# Substitutions in a minibinder against a bacterial acetyltransferase

The target was bacterial [ribosomal protein bS18]-alanine N-acetyltransferase.

Target sequence: MGSIRKIDFNDLEEIYKLEKVIFSNCWSDQIIKNQIKHPKGINLLVNNKGQILGYLFARDYIDFIEIERIGVEQSQRRNYIAEKLIKELETITSLKGIKRIVLEVRVDNYSAIKLYKKHGFKDDSIRKNYYEEDGQDAVLMSKRLD

Starting minibinder, 78 residues: MERYIPELPEQSSPARDLGIIAIRVDIDGPKVRVTLYQKGTGILSAPIKLLSLEKTDERVDVTVEVEGRTLPFSIPVQ

Structure prediction before any mutation:
Amino acid sequence: MGSIRKIDFNDLEEIYKLEKVIFSNCWSDQIIKNQIKHPKGINLLVNNKGQILGYLFARDYIDFIEIERIGVEQSQRRNYIAEKLIKELETITSLKGIKRIVLEVRVDNYSAIKLYKKHGFKDDSIRKNYYEEDGQDAVLMSKRLD
Amino acid sequence: MERYIPELPEQSSPARDLGIIAIRVDIDGPKVRVTLYQKGTGILSAPIKLLSLEKTDERVDVTVEVEGRTLPFSIPVQ
Repeated sequence: MGSIRKIDFNDLEEIYKLEKVIFSNCWSDQIIKNQIKHPKGINLLVNNKGQILGYLFARDYIDFIEIERIGVEQSQRRNYIAEKLIKELETITSLKGIKRIVLEVRVDNYSAIKLYKKHGFKDDSIRKNYYEEDGQDAVLMSKRLD
Repeated sequence: MERYIPELPEQSSPARDLGIIAIRVDIDGPKVRVTLYQKGTGILSAPIKLLSLEKTDERVDVTVEVEGRTLPFSIPVQ
């Protein structure tokens, strides 16, 4: 199963390692540290028996929240862990009185797009050639909260 | 990768006219990506043309063109 909590500084070393394993274009340790320190950051993790299974970085822009990154360990429960993180962010966003969550994702990340659509995110537009490593576009998605 | 997300500098009317409330600059080797955040909307989807970027030890100066307007930003390096 797993429980959700806020990321704190004691989690940094494990998250640094996970980031490098999960992403080919990983954030630097300094970017992650700065994200955790930022007063507008919303940083969540899923923990199971002392092991971090996934994490979410978001930022509060007052009128909306942006999901900046979701990292989930490769496993058959990957979508479940990502869903737990997204649902907790939605709860936090709603409690802050904020009505909108936004994100950007590669057009070829079909599994992530499918997951976001399942959770009520909709396509807003496309940023052309945003991921220039291979010429991929980015999809801008958002969800309105009631 | 380097990422710069400043407190939005108090800028003149072009950024205000477009409702821009924040900028993010991502530097990944030779590649520079600029994201603008618009009040009420979220991530600005209009095309953003990078006109210039100059980085020193103290600041990152970036100028972009969006919707026919030139928007300069000066971001202090932490």

Every structure and every effect on binding described here came from computational prediction rather than measurement.

1. The first variant was R33→V. In the starting design, binder R33 lay against target Y130, hydrogen-bonded to its backbone, and formed a salt bridge with target E133. Predicted affinity was essentially unchanged, and the starting sequence remained the working design. The valine only grazed target R127, while binder T35 settled against that arginine and binder R24 came near its like charge. Apparently the R33 contacts were dispensable, or the rearrangement made up for them.

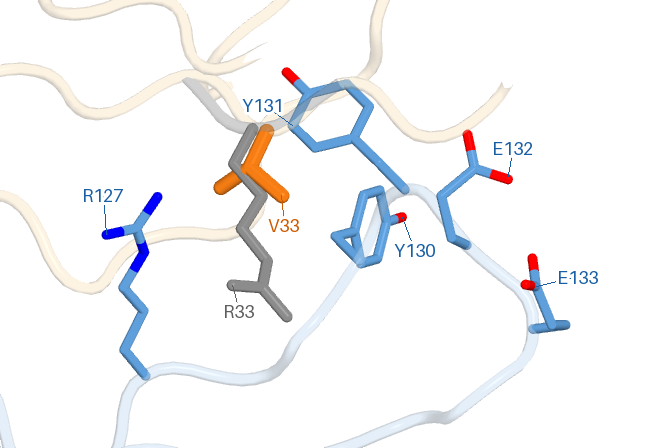
R33→V near target R127 and Y130 through E133, with the old side chain gray, the new one orange and target residues blue. Each close-up shows one of several predicted models, with close polar atoms joined by dashes; only those that persist from model to model count as bonds in the text.

2. Next came R33→E + I43→L. Besides the arginine facing target Y130 and E133, this replaced an isoleucine on the binder's fourth strand that nestled against target E66, V102, L103, E104 and L140. The pair came out far behind in the prediction and was dropped. No reliable bound arrangement emerged. A glutamate may have been repelled by target E133, or leucine may have fitted the isoleucine's site poorly; the two effects could not be separated.

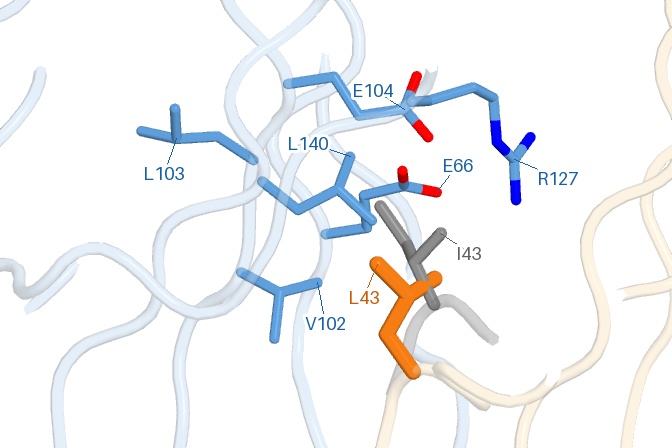
I43→L among target E66, V102, L103, E104, R127 and L140.

3. R3→Y + R33→A exchanged two binder arginines. R3, on the first strand, rested on target W27 and paired with target E68, while R33 met target Y130 and E133. Predicted affinity decreased sharply, so neither substitution was kept. The binder could not be placed with confidence. Since valine had been tolerated at position 33, suspicion fell on the loss of R3, although alanine need not behave like valine.

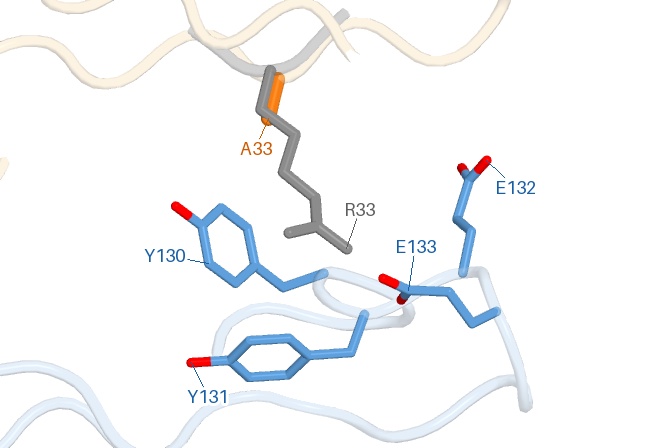
R33→A, overlaid on the earlier pose, beside target Y130 through E133.

4. R3→I changed only the arginine that contacted target W27 and E68. This was predicted to be very harmful, and the arginine stayed. The binding geometry became uncertain. Arginine can lie flat on a tryptophan ring while pairing with a carboxylate, and the short, uncharged isoleucine probably could not do both jobs.

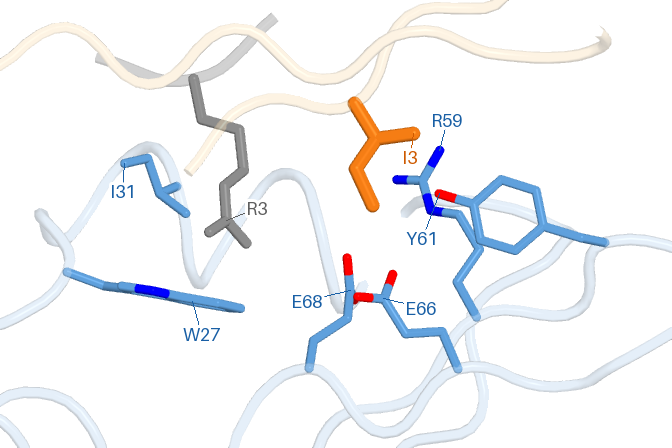
R3→I, overlaid on the earlier pose, with target residues including W27, I31 and E68.

5. In Y37→W + S45→R, the original tyrosine, on the binder's third strand, sat against target Y61, F64 and E66 and hydrogen-bonded to that glutamate. The loop serine only brushed target S125 and L140. The variant badly underperformed in silico and was set aside. It gave no trustworthy pose to inspect. Tryptophan may have been too bulky for the site, but the large, charged newcomer at position 45 could also have been responsible.

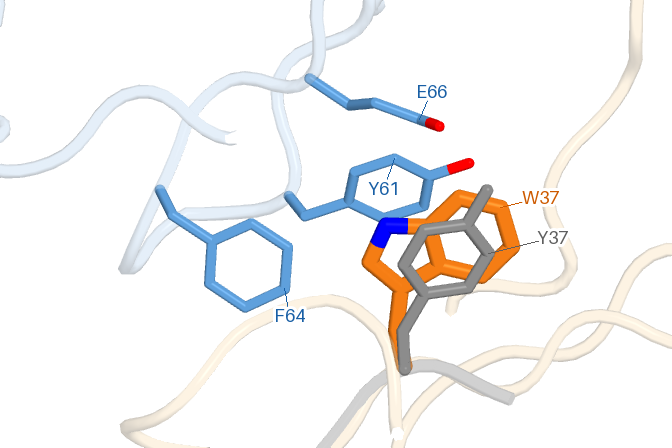
Y37→W, overlaid on the earlier pose, against target Y61, F64 and E66.

6. I21→L + D28→Y altered the binder's second strand, where I21 leaned on target F64 and D28 lightly touched target N25. Together they were expected to reduce affinity, and the working design stood. Leucine still reached target F64, and tyrosine skimmed target N25 and E133. Binder K31 and G40 even gained hydrogen bonds, to the backbone of target E132 and to target R100 respectively. These contacts did not explain the decline.

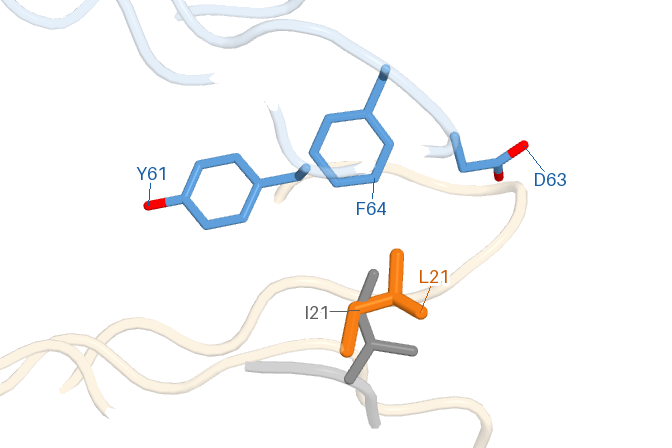
I21→L beside target Y61, D63 and F64.

7. K39→R swapped one positive side chain for another in a binder loop that just reached target D63. The prediction came out about level, and lysine was retained. Arginine made the same marginal contact, suggesting that the nearby aspartate had little preference between the two.

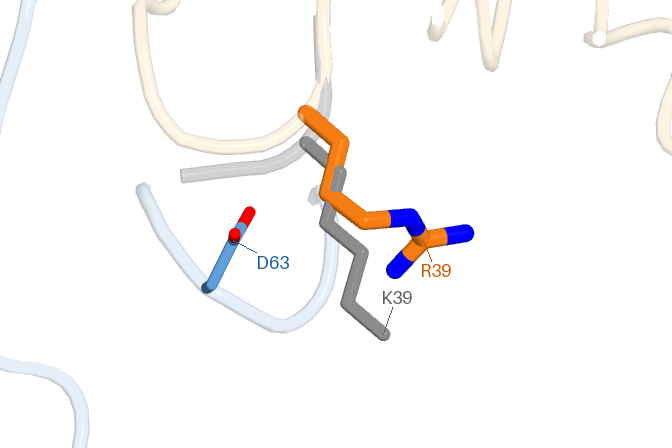
K39→R next to target D63.

8. I43→W put the largest aromatic side chain where isoleucine had met target E66, V102, L103, E104 and L140. Predicted affinity decreased steeply, and the substitution was rejected. The complex no longer had a well-defined arrangement. With so many close neighbors, this site probably lacked room for an indole ring, however hydrophobic it was.

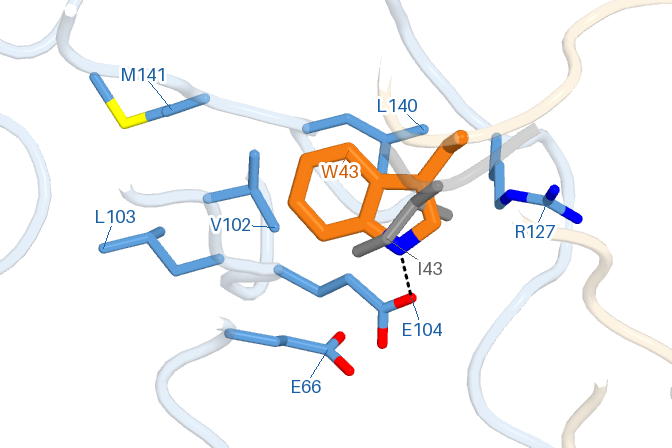
I43→W among target residues including E66, V102, L103, E104 and L140.

9. L44→A shortened a binder loop residue that made only glancing contact with target L140. The variant finished far behind in the prediction, so leucine stayed. Alanine lightly touched target R127 and L140, which offered no explanation for so large a loss. Perhaps the leucine supported the binder's own structure next to I43, a role that target contacts would not reveal.

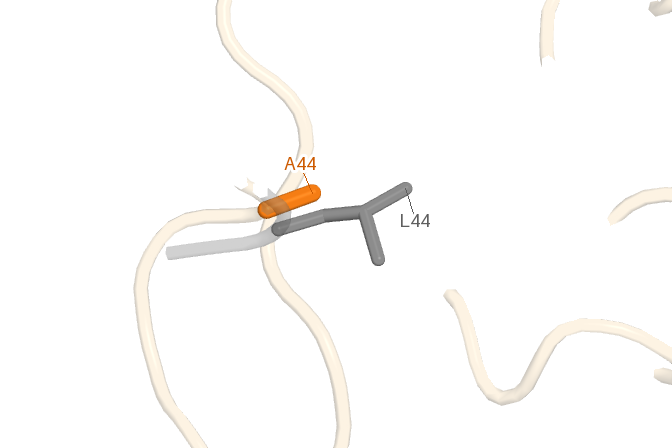
L44→A, with no target residue close enough to be drawn.

10. A22→M + V34→L enlarged two binder strand residues. A22 rested against target Y61, and the backbone of V34 hydrogen-bonded to target R127. The combination underperformed in silico and went no further. Both interactions survived, leaving the cause unclear. Methionine might have crowded its surroundings, or leucine might have supported the strand less well than the beta-branched valine.

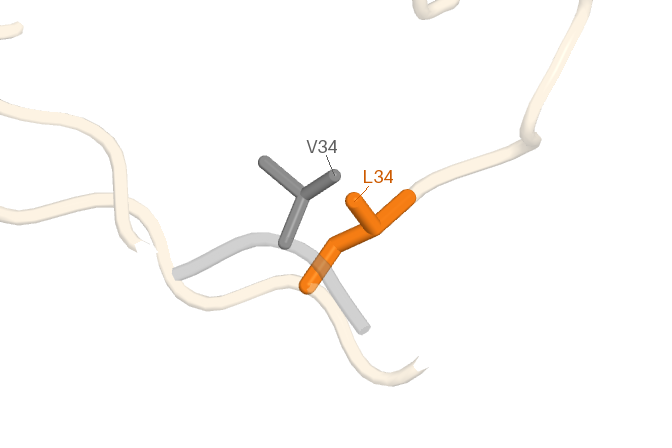
V34→L, with no target residue near enough to appear.

11. I5→V + Y37→R trimmed the isoleucine lying against target R59 and replaced the tyrosine that met target Y61, F64 and E66. A large decrease in predicted affinity followed, and both were discarded. No dependable binding mode was found. Although arginine could in principle pair with target E66, it was probably a poor replacement for a ring between two aromatic neighbors. The smaller residue at position 5 may also have contributed.

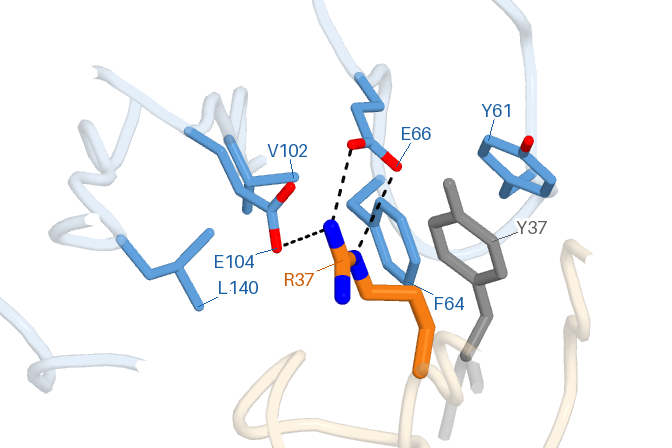
Y37→R with target residues including Y61, F64, E66 and E104.

12. K31→V removed a binder lysine that lay alongside target E132. This was predicted to be harmless but brought no gain, and it was not adopted. Valine made only a faint contact with target E133. The lysine evidently contributed little, despite sitting beside an acidic loop.

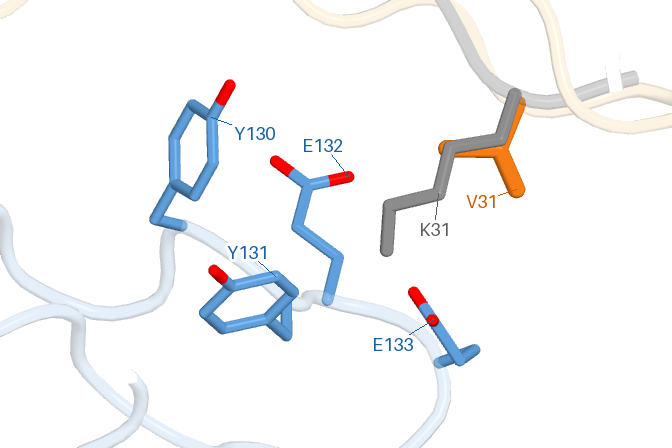
K31→V near target Y130 through E133.

13. M1→Y + R3→I changed the binder's N-terminal end, where M1 brushed target W27, S28 and I31, and R3 engaged target W27 and E68. The pair was expected to reduce affinity greatly and was abandoned. As with R3→I alone, the binder's placement was uncertain. That substitution was probably enough to account for the loss, and the added tyrosine did not rescue it.

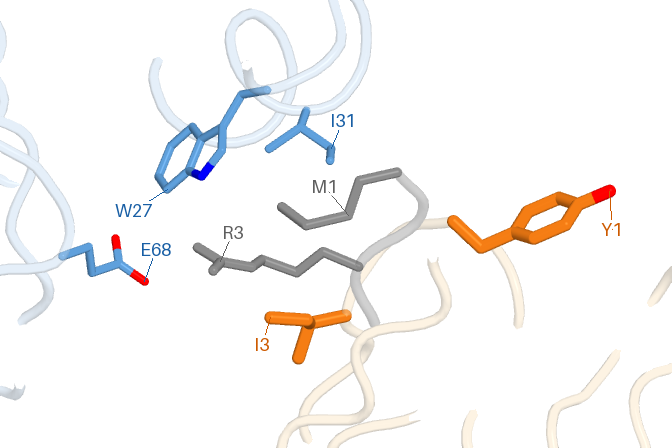
M1→Y + R3→I, overlaid on the earlier pose, with target W27, I31 and E68.

14. M1→Y + D28→N replaced two lightly engaged residues, the methionine near target W27, S28 and I31 and the aspartate near target N25. Predicted affinity hardly moved, leaving the working design as it was. Tyrosine settled onto target I31, while asparagine found no lasting partner. This tolerance supported the view that R3→I had caused the previous variant's loss.

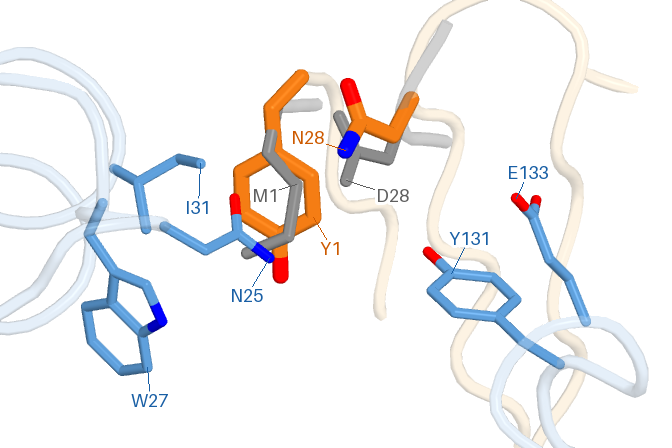
M1→Y + D28→N with target N25, W27, I31, Y131 and E133.

15. Y37→F removed the hydroxyl that hydrogen-bonded to target E66 from the ring lying against target Y61, F64 and E66. Predicted affinity increased, and this variant became the working design. Phenylalanine kept all of those neighbors. Binder R24 meanwhile gained a salt bridge with target E68 and lost its hydrogen bond to target Y130. The ring therefore seemed to be what mattered, and removing the hydroxyl may have let R24 engage the target's glutamates more favorably.

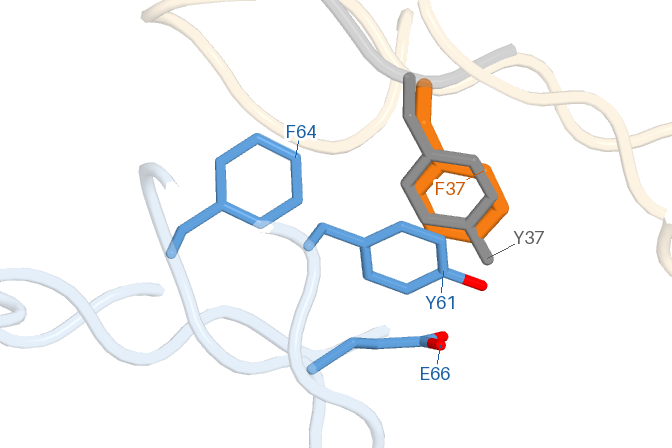
Y37→F against target Y61, F64 and E66.

16. On that background came E7→L + D28→E. Binder E7 had only skimmed target H38, and binder D28 had done the same with target N25. The variant was predicted to be very harmful and was not carried forward. It yielded no convincing pose, and such slight original contacts did not explain why. Losing a negative charge near the target's basic residues was one possibility, though the longer side chain at position 28 could not be excluded.

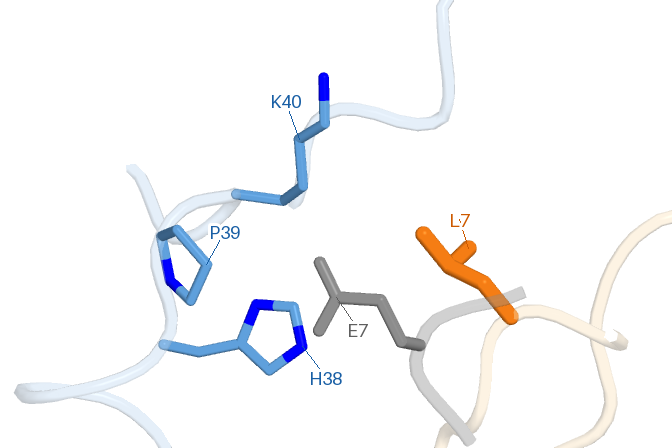
E7→L, overlaid on the earlier pose, near target H38, P39 and K40.

17. S12→E + K31→R involved two binder residues with no persistent target contact in the working design. The variant came out neither ahead nor behind in the prediction, and neither substitution was taken up. Glutamate remained unengaged, while arginine lay against target E133. As with the earlier valine, position 31 appeared to have little influence.

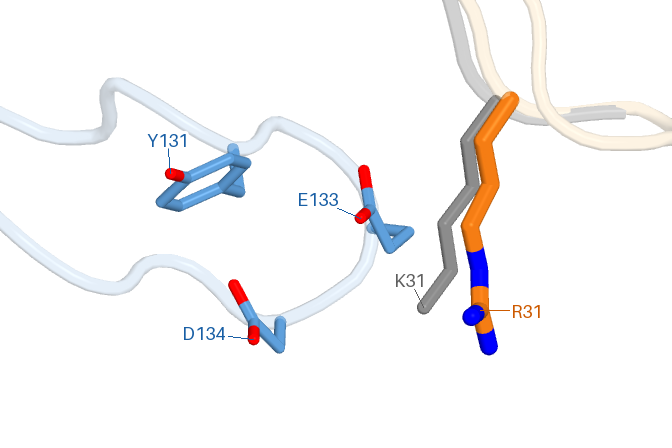
K31→R beside target Y131, E133 and D134.

18. P6→V + T41→I replaced a first-strand proline that had no stable target partner and a fourth-strand threonine whose backbone hydrogen-bonded to target R100. The pair outperformed the working design in silico, and both were kept. Valine still had no steady partner, and isoleucine preserved the backbone bond. Elsewhere, binder E7 gained a salt bridge with target R59, and binder R33 gained one with target E104 while approaching the like-charged target R127. Both new residues suit beta strands and may have helped indirectly by adjusting the sheet, but neither was tested alone.

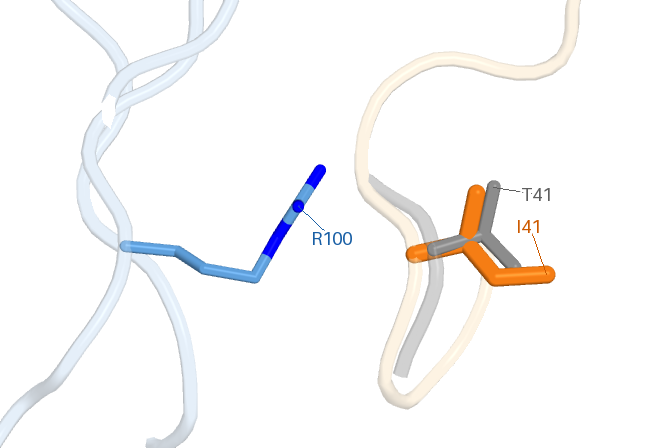
T41→I next to target R100.

The best design overall carried P6→V + Y37→F + T41→I. It came out far ahead of the starting design in the prediction, with a confidently modelled interface.

Final sequence: MERYIVELPEQSSPARDLGIIAIRVDIDGPKVRVTLFQKGIGILSAPIKLLSLEKTDERVDVTVEVEGRTLPFSIPVQ

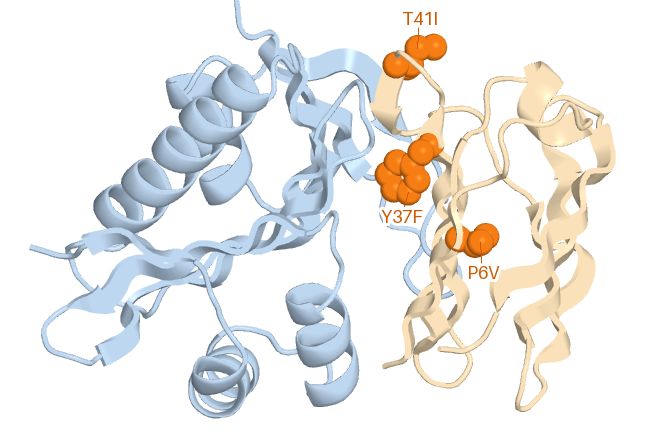
The whole final complex, with the target pale blue, the binder pale orange and side chains that differ from the start as orange spheres.

Taken together, the predictions favored a binder with closely fitted hydrophobic side chains and well-placed charges. At binder position 37 they preferred phenylalanine against target Y61, F64 and E66, with binder I21 and A22 meeting the same aromatic pair. At position 43 they favored isoleucine against target E66, L103, E104 and L140. The clearest charged requirement was arginine at position 3, lying on target W27 and I31 and pairing with target E68.

Other contacts supported the final model, though their importance was never isolated. Binder R24 paired with target E66 and E68, binder E7 paired with target K40 and R59, and binder I5 rested on that same arginine. The binder's backbone at positions 34, 40 and 41 supplied hydrogen bonds. Positions 1, 12, 31 and 39 tolerated some changes without predicted benefit, and position 33 accepted valine.

The predictions argued against isoleucine at binder position 3, tryptophan at 43 and alanine at 44, even though L44 scarcely met the target. Less certainly, because they came in pairs, they disfavored tryptophan or arginine at 37, glutamate at 33, leucine at 7, 21 or 43, and extra bulk at 22 or 34. What they favored was keeping the central packing and the R3 salt bridge intact, with a plain phenyl ring at 37 and the strand-friendly combination of V6 and I41.